# Reading a nanobody interface, one round at a time

Our target is a Tox-MPTase4 domain-containing protein from the bacterium *Hymenobacter edaphi*; its name marks it as a putative metallopeptidase of the toxin class. The binder is a nanobody, and both chains are numbered straight along the sequences shown here, not by an antibody scheme.

Target sequence: MRYHSRKWINVPKSRTGYLGSKKLERRQQKSWANRLLSSYGVELVIVTPGFMIWGMDLHQFMVDNLKRAAFNSGSRTVYVLKGFTYFEIAHEVYHARHWHQIGEEHYSSLTDLEKETYVYDALMEKAHKLTAAEIADATSYINRVRKLHGHPPLP

Starting binder: QVQLQESGGGLVQAGGSLRLSCAASGRTPNIPAMGWFRQAPGKEREFVAAILWFDDLTNYADSVKGRFTISRDNAKNTVYLQMNSLKPEDTAVYYCAAHVRVKPGEVRDYWGQGTQVTVSS

The predicted pose of the binder on its target:
Amino acid sequence: MRYHSRKWINVPKSRTGYLGSKKLERRQQKSWANRLLSSYGVELVIVTPGFMIWGMDLHQFMVDNLKRAAFNSGSRTVYVLKGFTYFEIAHEVYHARHWHQIGEEHYSSLTDLEKETYVYDALMEKAHKLTAAEIADATSYINRVRKLHGHPPLP
Amino acid sequence: QVQLQESGGGLVQAGGSLRLSCAASGRTPNIPAMGWFRQAPGKEREFVAAILWFDDLTNYADSVKGRFTISRDNAKNTVYLQMNSLKPEDTAVYYCAAHVRVKPGEVRDYWGQGTQVTVSS
């Protein structure tokens, strides 16, 4: 599960995502959705403005809560805000991969630190695909999770 | 096909507490939210609380903020509503609800049978 400690900045209609990398094109988004489904049996749901749940706009709710994406193993679903980049989708795909590798029972028994550490390590193995801002964001995030679990930050 | 089973309702004095539970079962591949609604006699069903299944983000009606807490157990597909500092105005039938994506662009709400909560003066 991914959070950002800063408020979501309203980005105009542009090709640039939240942390400055390119938003994925529609064809790339479909390619990711097909891979998630075929590899892990996981549906990709793109949350757009006007995505209503009981009178609540889920897009706005996620933005207001600094939430760009999430993986739910119980429903086998990845949720991402419209306008996502490689950074957001890769993070959640690594959660899905982890879950698929170890199974639901084991995955649900893990702490948030264990789950996020797996994803952090996987992201850093492909760090060349990330901008400096994205690497800094990933590092800041794992250090917040580590602090919540009583661990010092990464060196 | 989602099946919802509520429990935990009853009679309680004002100022008291109750904890409601709702277990979801069946084949439910995509439940973005679960929550609670309530309906008092002669009134329309109203939203109480919801939890987003994927991240534990919560939303509450203004009338219950600070008194009610929704939570979940992901392994059991179960949500809970902890109701504290209960008032006679909280008397209602409480319904568990699940907001399910049945296919792209189509959603369906599933409802439990309801459980009675009665708060006496």

The site centres on greasy target residues: F51, I53, W54, M56, L58, F61 and M62. Around them lie more polar ones: E43, K67, N72, S75 and Y79. In the starting model, the binder's CDR2 covers much of the greasy patch, while R101 in CDR3 forms a salt bridge with the target's E43.

Everything here, structures and binding changes alike, is a computer model's prediction, not a laboratory observation. Each round tests replacements on the parent sequence, the best design so far.

## Round 1: D55S/L57K/H99K

Two replacements sit in CDR2, D55S and L57K, and one in CDR3, H99K. Together they are predicted to be damaging, so the parent sequence stays. Before, D55 forms a salt bridge with the target's K67, and L57 packs on F61, N65 and K67. Now S55 touches F61 instead, and K57 reaches M56 and F61 but leaves N65 and K67. K99 still packs on I53 and W54. Putting a positive lysine at 57, near the target's own K67, may be part of the problem.

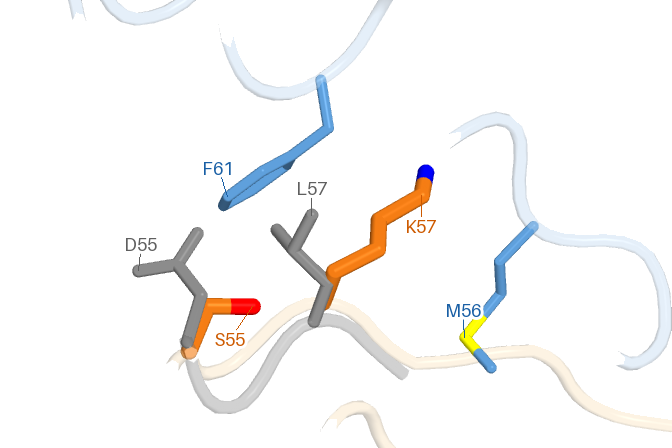
Close-up of D55S and L57K with target residues M56 and F61: old side chains gray, new ones orange, target blue, and the old binder laid onto the new pose. Dashes in these pictures mark polar contacts in a single prediction; only those that persist from model to model count as bonds in the text.

## Round 2: L57V/A97S

L57V trims a CDR2 side chain, and A97S adds a hydroxyl in CDR3. Computed binding goes down sharply, and the parent sequence is kept. L57 had packed on F61, N65 and K67, and A97 on W54; the model no longer places the variant with confidence, so there are no new contacts to read. Valine is shorter than leucine and may fill less of the space beside F61.

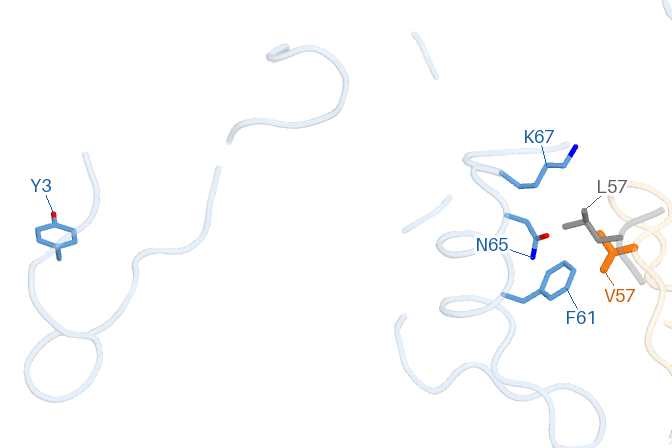
Close-up of L57V with target residues Y3, F61, N65 and K67.

## Round 3: P32D/W53P/D55G

P32D is in CDR1; W53P and D55G are in CDR2. The modelled interaction gets stronger, and this triple becomes the parent sequence. P32 had packed on I53 and Y79, whereas D32 hydrogen-bonds to Y79. P53 keeps the backbone hydrogen bond to N72 and adds packing on Y79. G55 gives up the salt bridge with K67, and R101 gains hydrogen bonds to T77 and Y79. A likely contributor is the polar aspartate, which can bond with Y79 where proline's side chain cannot.

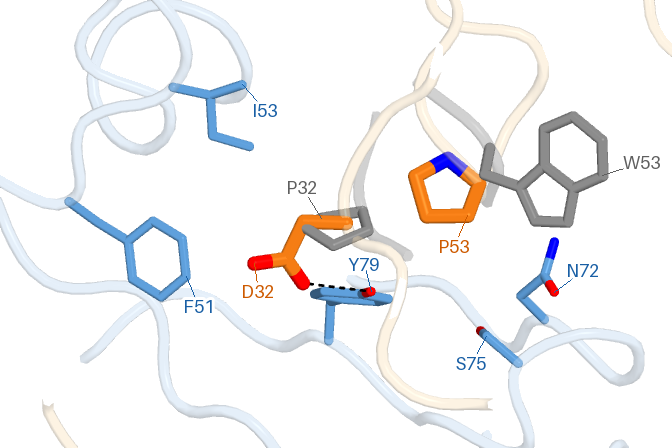
Close-up of W53P and P32D with target residues F51, I53, N72, S75 and Y79.

## Round 4: D32N/L52R/F54M/N59P

One CDR1 replacement, D32N, joins three in CDR2: L52R, F54M and N59P. The set is predicted to be very harmful and is dropped. In the parent, D32 hydrogen-bonds to Y79, L52 and N59 pack on M56 and F61, and F54 packs on L58, M62, A70 and Y79. The variant gets no reliable pose. L52R is a plausible culprit, since it brings a charge to greasy M56 and F61.

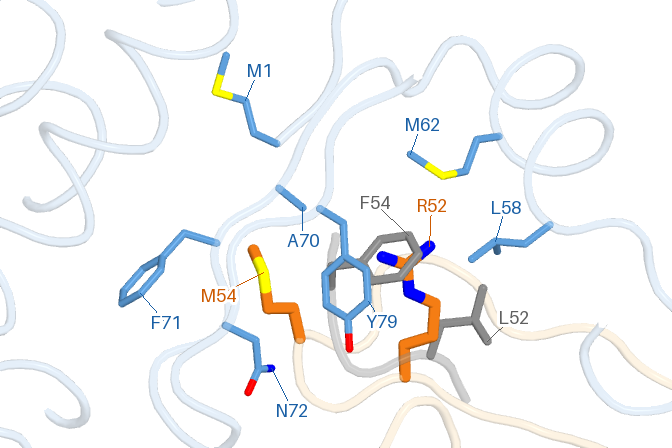
Close-up of F54M and L52R, the variant laid onto the earlier design's pose, with target residues M1, L58, M62, A70, F71, N72 and Y79.

## Round 5: D32G/G35D/D109P

D32G and G35D fall in CDR1, D109P in CDR3. Computed binding drops a long way, so the parent sequence holds. D32 had hydrogen-bonded to Y79 and D109 to W54, while G35 lay close to W54 with little contact. The model cannot settle on a pose for the variant. Glycine and proline have no polar side chain to replace those two hydrogen bonds, which may explain much of the fall.

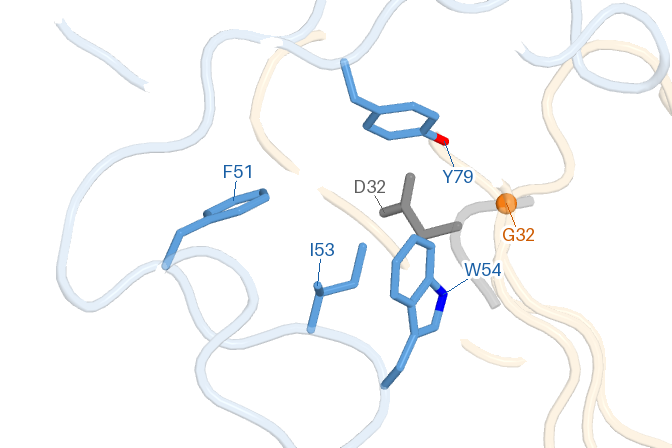
Close-up of D32G with target residues F51, I53, W54 and Y79.

## Round 6: L52F/V107R

L52F changes the middle of CDR2, and V107R changes CDR3. The pair is predicted to be advantageous and is carried forward. L52 had packed on M56 and F61; F52 holds both and adds I53 and L58. V107 had no steady contact, but R107 packs on F51. Framework residue F47 also gains W54, although the binder's R27 now lies near the target's R76, positive beside positive. The larger, greasy phenylalanine probably suits this greasy patch.

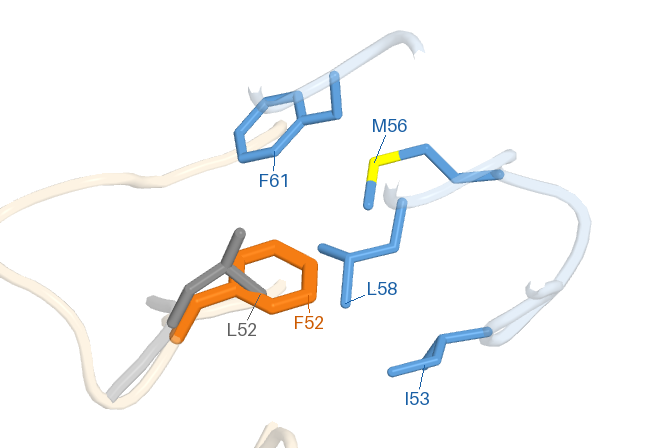
Close-up of L52F with target residues I53, M56, L58 and F61.

## Round 7: A33L/F52E/H99I/D109I

A33L is in CDR1, F52E in CDR2, and H99I and D109I in CDR3. The modelled interaction becomes much weaker, and all four are discarded. A33 and H99 had packed on I53 and W54, F52 on I53, M56, L58 and F61, and D109 had hydrogen-bonded to W54. No trustworthy pose remains. F52E probably hurts, because it sets a negative charge among greasy side chains.

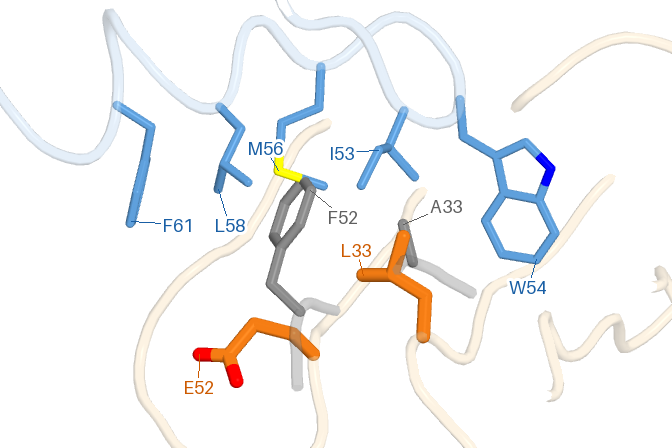
Close-up of F52E and A33L with target residues I53, W54, M56, L58 and F61.

## Round 8: M34I/F52M/R101Y

Here each CDR loop takes one replacement: M34I, F52M and R101Y, in that order. They are predicted to be highly damaging, and the parent sequence remains. I34 stays at the edge of W54, as M34 did. M52 loses L58 but keeps I53, M56 and F61. Y101 packs on V45 and F51, yet the salt bridge with E43 and the hydrogen bonds to T77 and Y79 are gone. Tyrosine carries no positive charge to pair with E43, a probable cost.

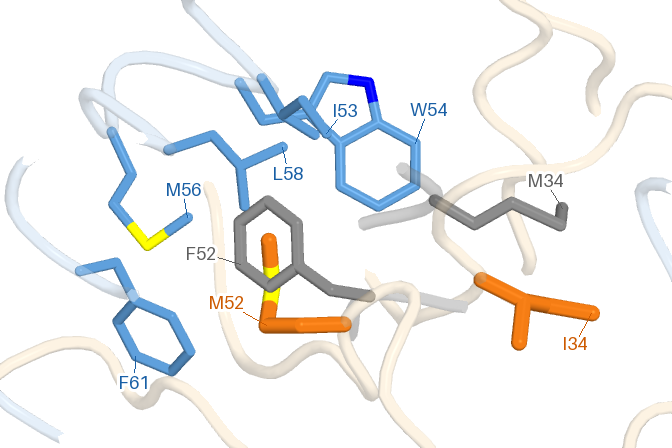
Close-up of F52M and M34I with target residues I53, W54, M56, L58 and F61.

## Round 9: G35F/F54M/A98V/R101L

This round combines G35F in CDR1, F54M in CDR2, and A98V and R101L in CDR3. Computed binding falls heavily; nothing is kept. M54 touches the same four target residues as F54, and V98 changes little near W54. F35 now packs on I53 and W54, while A33 and F47 lose W54. L101 packs on F51 but loses the links to E43, T77 and Y79. Leucine's lack of charge is a reasonable suspect.

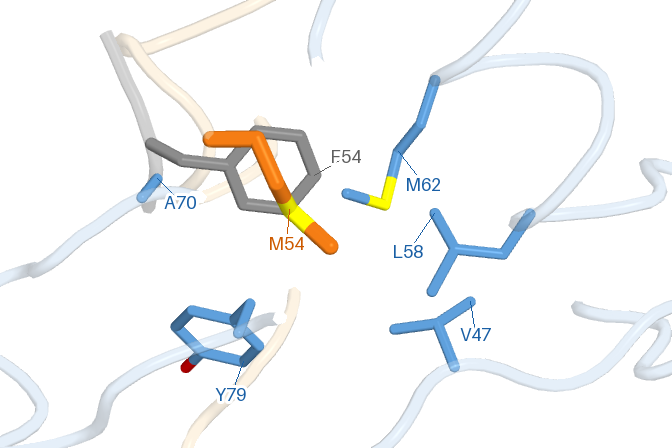
Close-up of F54M with target residues V47, L58, M62, A70 and Y79.

## Round 10: L57W/T58A

Neighbours in CDR2 change: L57W and T58A. The pair is predicted to be harmful, and the parent sequence stays. W57 packs on F61, N65 and K67 just as L57 did, and position 58 still only grazes F61. Elsewhere, F47 loses W54 and F52 loses L58. The contacts at the replaced positions do not explain the result.

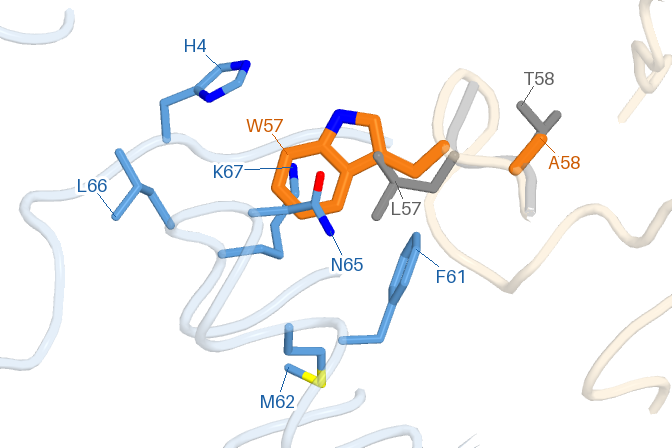
Close-up of L57W and T58A with target residues H4, F61, M62, N65, L66 and K67.

## Round 11: T58F/R107M

T58F enlarges a CDR2 side chain, and R107M replaces a charged one in CDR3. The modelled interaction gets weaker, so neither is adopted. F58 gains no real hold on F61. R107 had packed on F51, but M107 hardly meets it; D32 also loses packing on Y79, and F47 loses W54. Losing arginine's charge and reach may matter here.

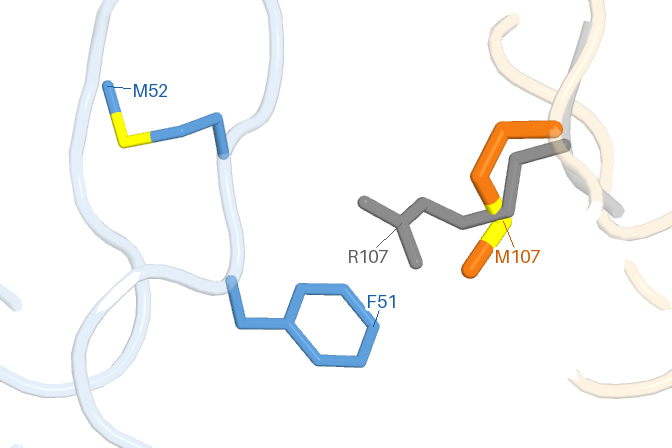
Close-up of R107M with target residues F51 and M52.

## Round 12: P29L/F54V

P29L sits in CDR1 and F54V in CDR2. Computed binding goes up, and both enter the parent sequence. P29 had only brushed the target; L29 packs on R76. V54 keeps M62, A70 and Y79, gives up L58 and picks up K67. F47 loses W54 and L57 loses K67, so the contact tally is mixed. Perhaps valine, still greasy but smaller, fits better at 54.

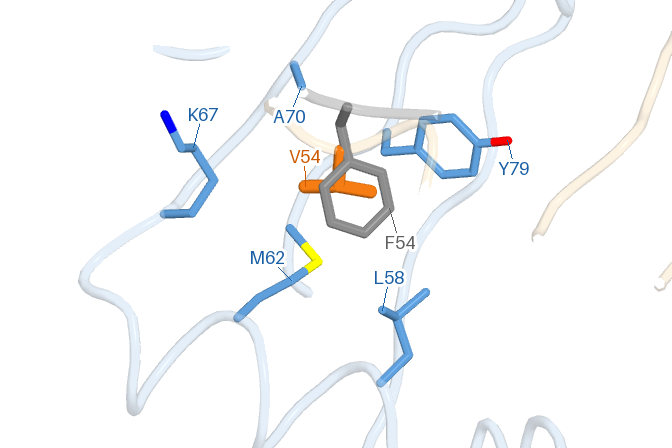
Close-up of F54V with target residues L58, M62, K67, A70 and Y79.

## Round 13: P53D/A97R/R107K/D109E

P53D is in CDR2; A97R, R107K and D109E are in CDR3. The set is predicted to be helpful and becomes the parent sequence. D53 keeps the backbone hydrogen bond to N72 and adds side-chain hydrogen bonds to N72, S75 and Y79. R97 still packs on W54, as A97 did. K107 keeps F51 but loses a hydrogen bond to the backbone of M52, and E109 retains D109's hydrogen bond to W54. The new polar contacts of D53 are the likeliest gain.

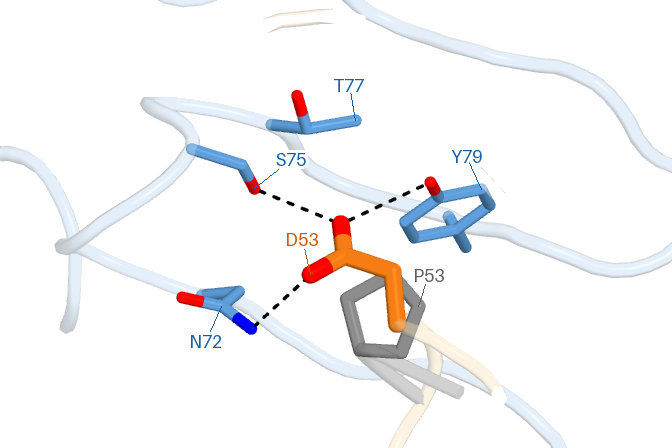
Close-up of P53D with target residues N72, S75, T77 and Y79.

## Round 14: L57Q/E109K

L57Q alters CDR2, and E109K reverses a charge in CDR3. Together they are predicted to be severely damaging, and the parent sequence is retained. Q57 still packs on F61, N65 and K67. E109 had hydrogen-bonded to W54, but K109 finds no steady partner. That lost bond may weigh heavily, since lysine swaps the acid for a positive charge.

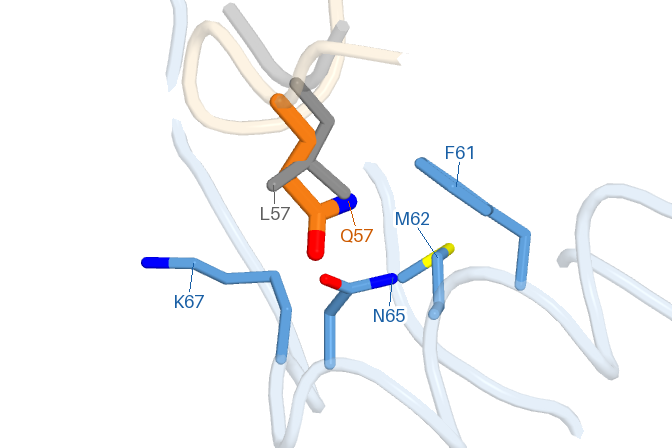
Close-up of L57Q with target residues F61, M62, N65 and K67.

## Round 15: A33L/D53W/V54F

A33L is in CDR1, with D53W and V54F side by side in CDR2. The modelled interaction weakens greatly, and the set is rejected. L33 packs on I53 and W54 as A33 did. W53 packs on A70, F71, N72 and Y79 but loses every hydrogen bond D53 made. F54 trades L58, M62 and Y79 for K67 and A70. D32 gains hydrogen bonds to N72 and S75, apparently too little to compensate. Tryptophan lacks the acid group behind D53's side-chain bonds.

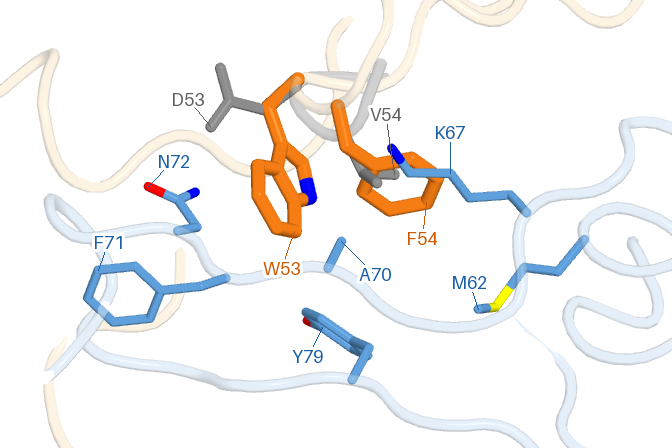
Close-up of D53W and V54F, the old binder laid onto the new pose, with target residues M62, K67, A70, F71, N72 and Y79.

## Round 16: N30D/D53Y

N30D is in CDR1 and D53Y in CDR2. The pair is predicted to be tolerated, leaving binding about level, so the parent sequence stays. D30 sits near E43, negative beside negative. Y53 keeps the backbone hydrogen bond to N72 and packs on N72, S75 and Y79, but loses D53's side-chain hydrogen bonds. Tyrosine's broad ring may offset part of that loss.

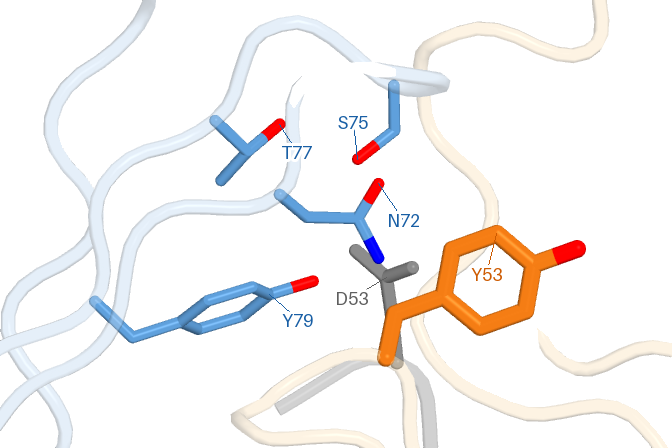
Close-up of D53Y with target residues N72, S75, T77 and Y79.

## The best design

The best design is the one from round 13, with computed binding far above the start. It carries P29L, P32D, L52F, W53D, F54V, D55G, A97R, V107K and D109E.

Final binder: QVQLQESGGGLVQAGGSLRLSCAASGRTLNIDAMGWFRQAPGKEREFVAAIFDVGDLTNYADSVKGRFTISRDNAKNTVYLQMNSLKPEDTAVYYCRAHVRVKPGEKREYWGQGTQVTVSS

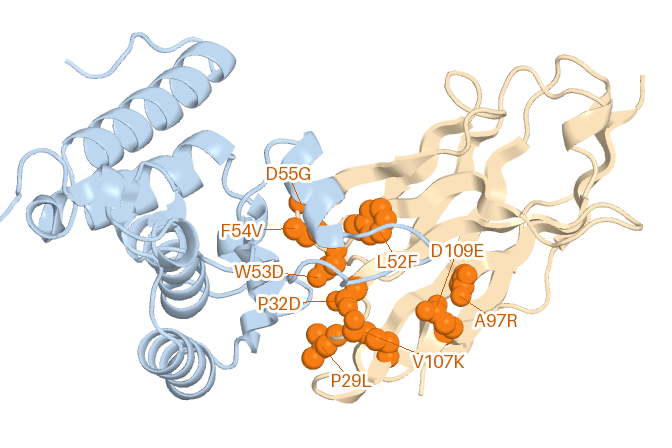
The whole final complex, target pale blue and binder pale orange, with side chains that differ from the start as orange spheres.

## What this target wants from a binder

Every round joins several replacements, so these are leanings in the predictions, not isolated effects.

In CDR2, the predictions favor a large aromatic at 52, against I53, M56, L58 and F61; both charged replacements there come in rounds that fall sharply. Keep leucine at 57: valine, lysine, tryptophan and glutamine all appear in losing rounds. Valine at 54 looks preferable to phenylalanine. At 53, aspartate hydrogen-bonds well around N72, S75 and Y79, and tyrosine seems an acceptable alternative.

In CDR1, favor aspartate at 32 for Y79, and keep 33 small beside W54. In CDR3, keep arginine at 101 for E43, an acid at 109 for W54, and a long, positive side chain at 107 near F51. The role of arginine at 97 remains unclear.

Avoid charges within the greasy patch, and don't prize every salt bridge: the one to K67 is lost in a round that improves.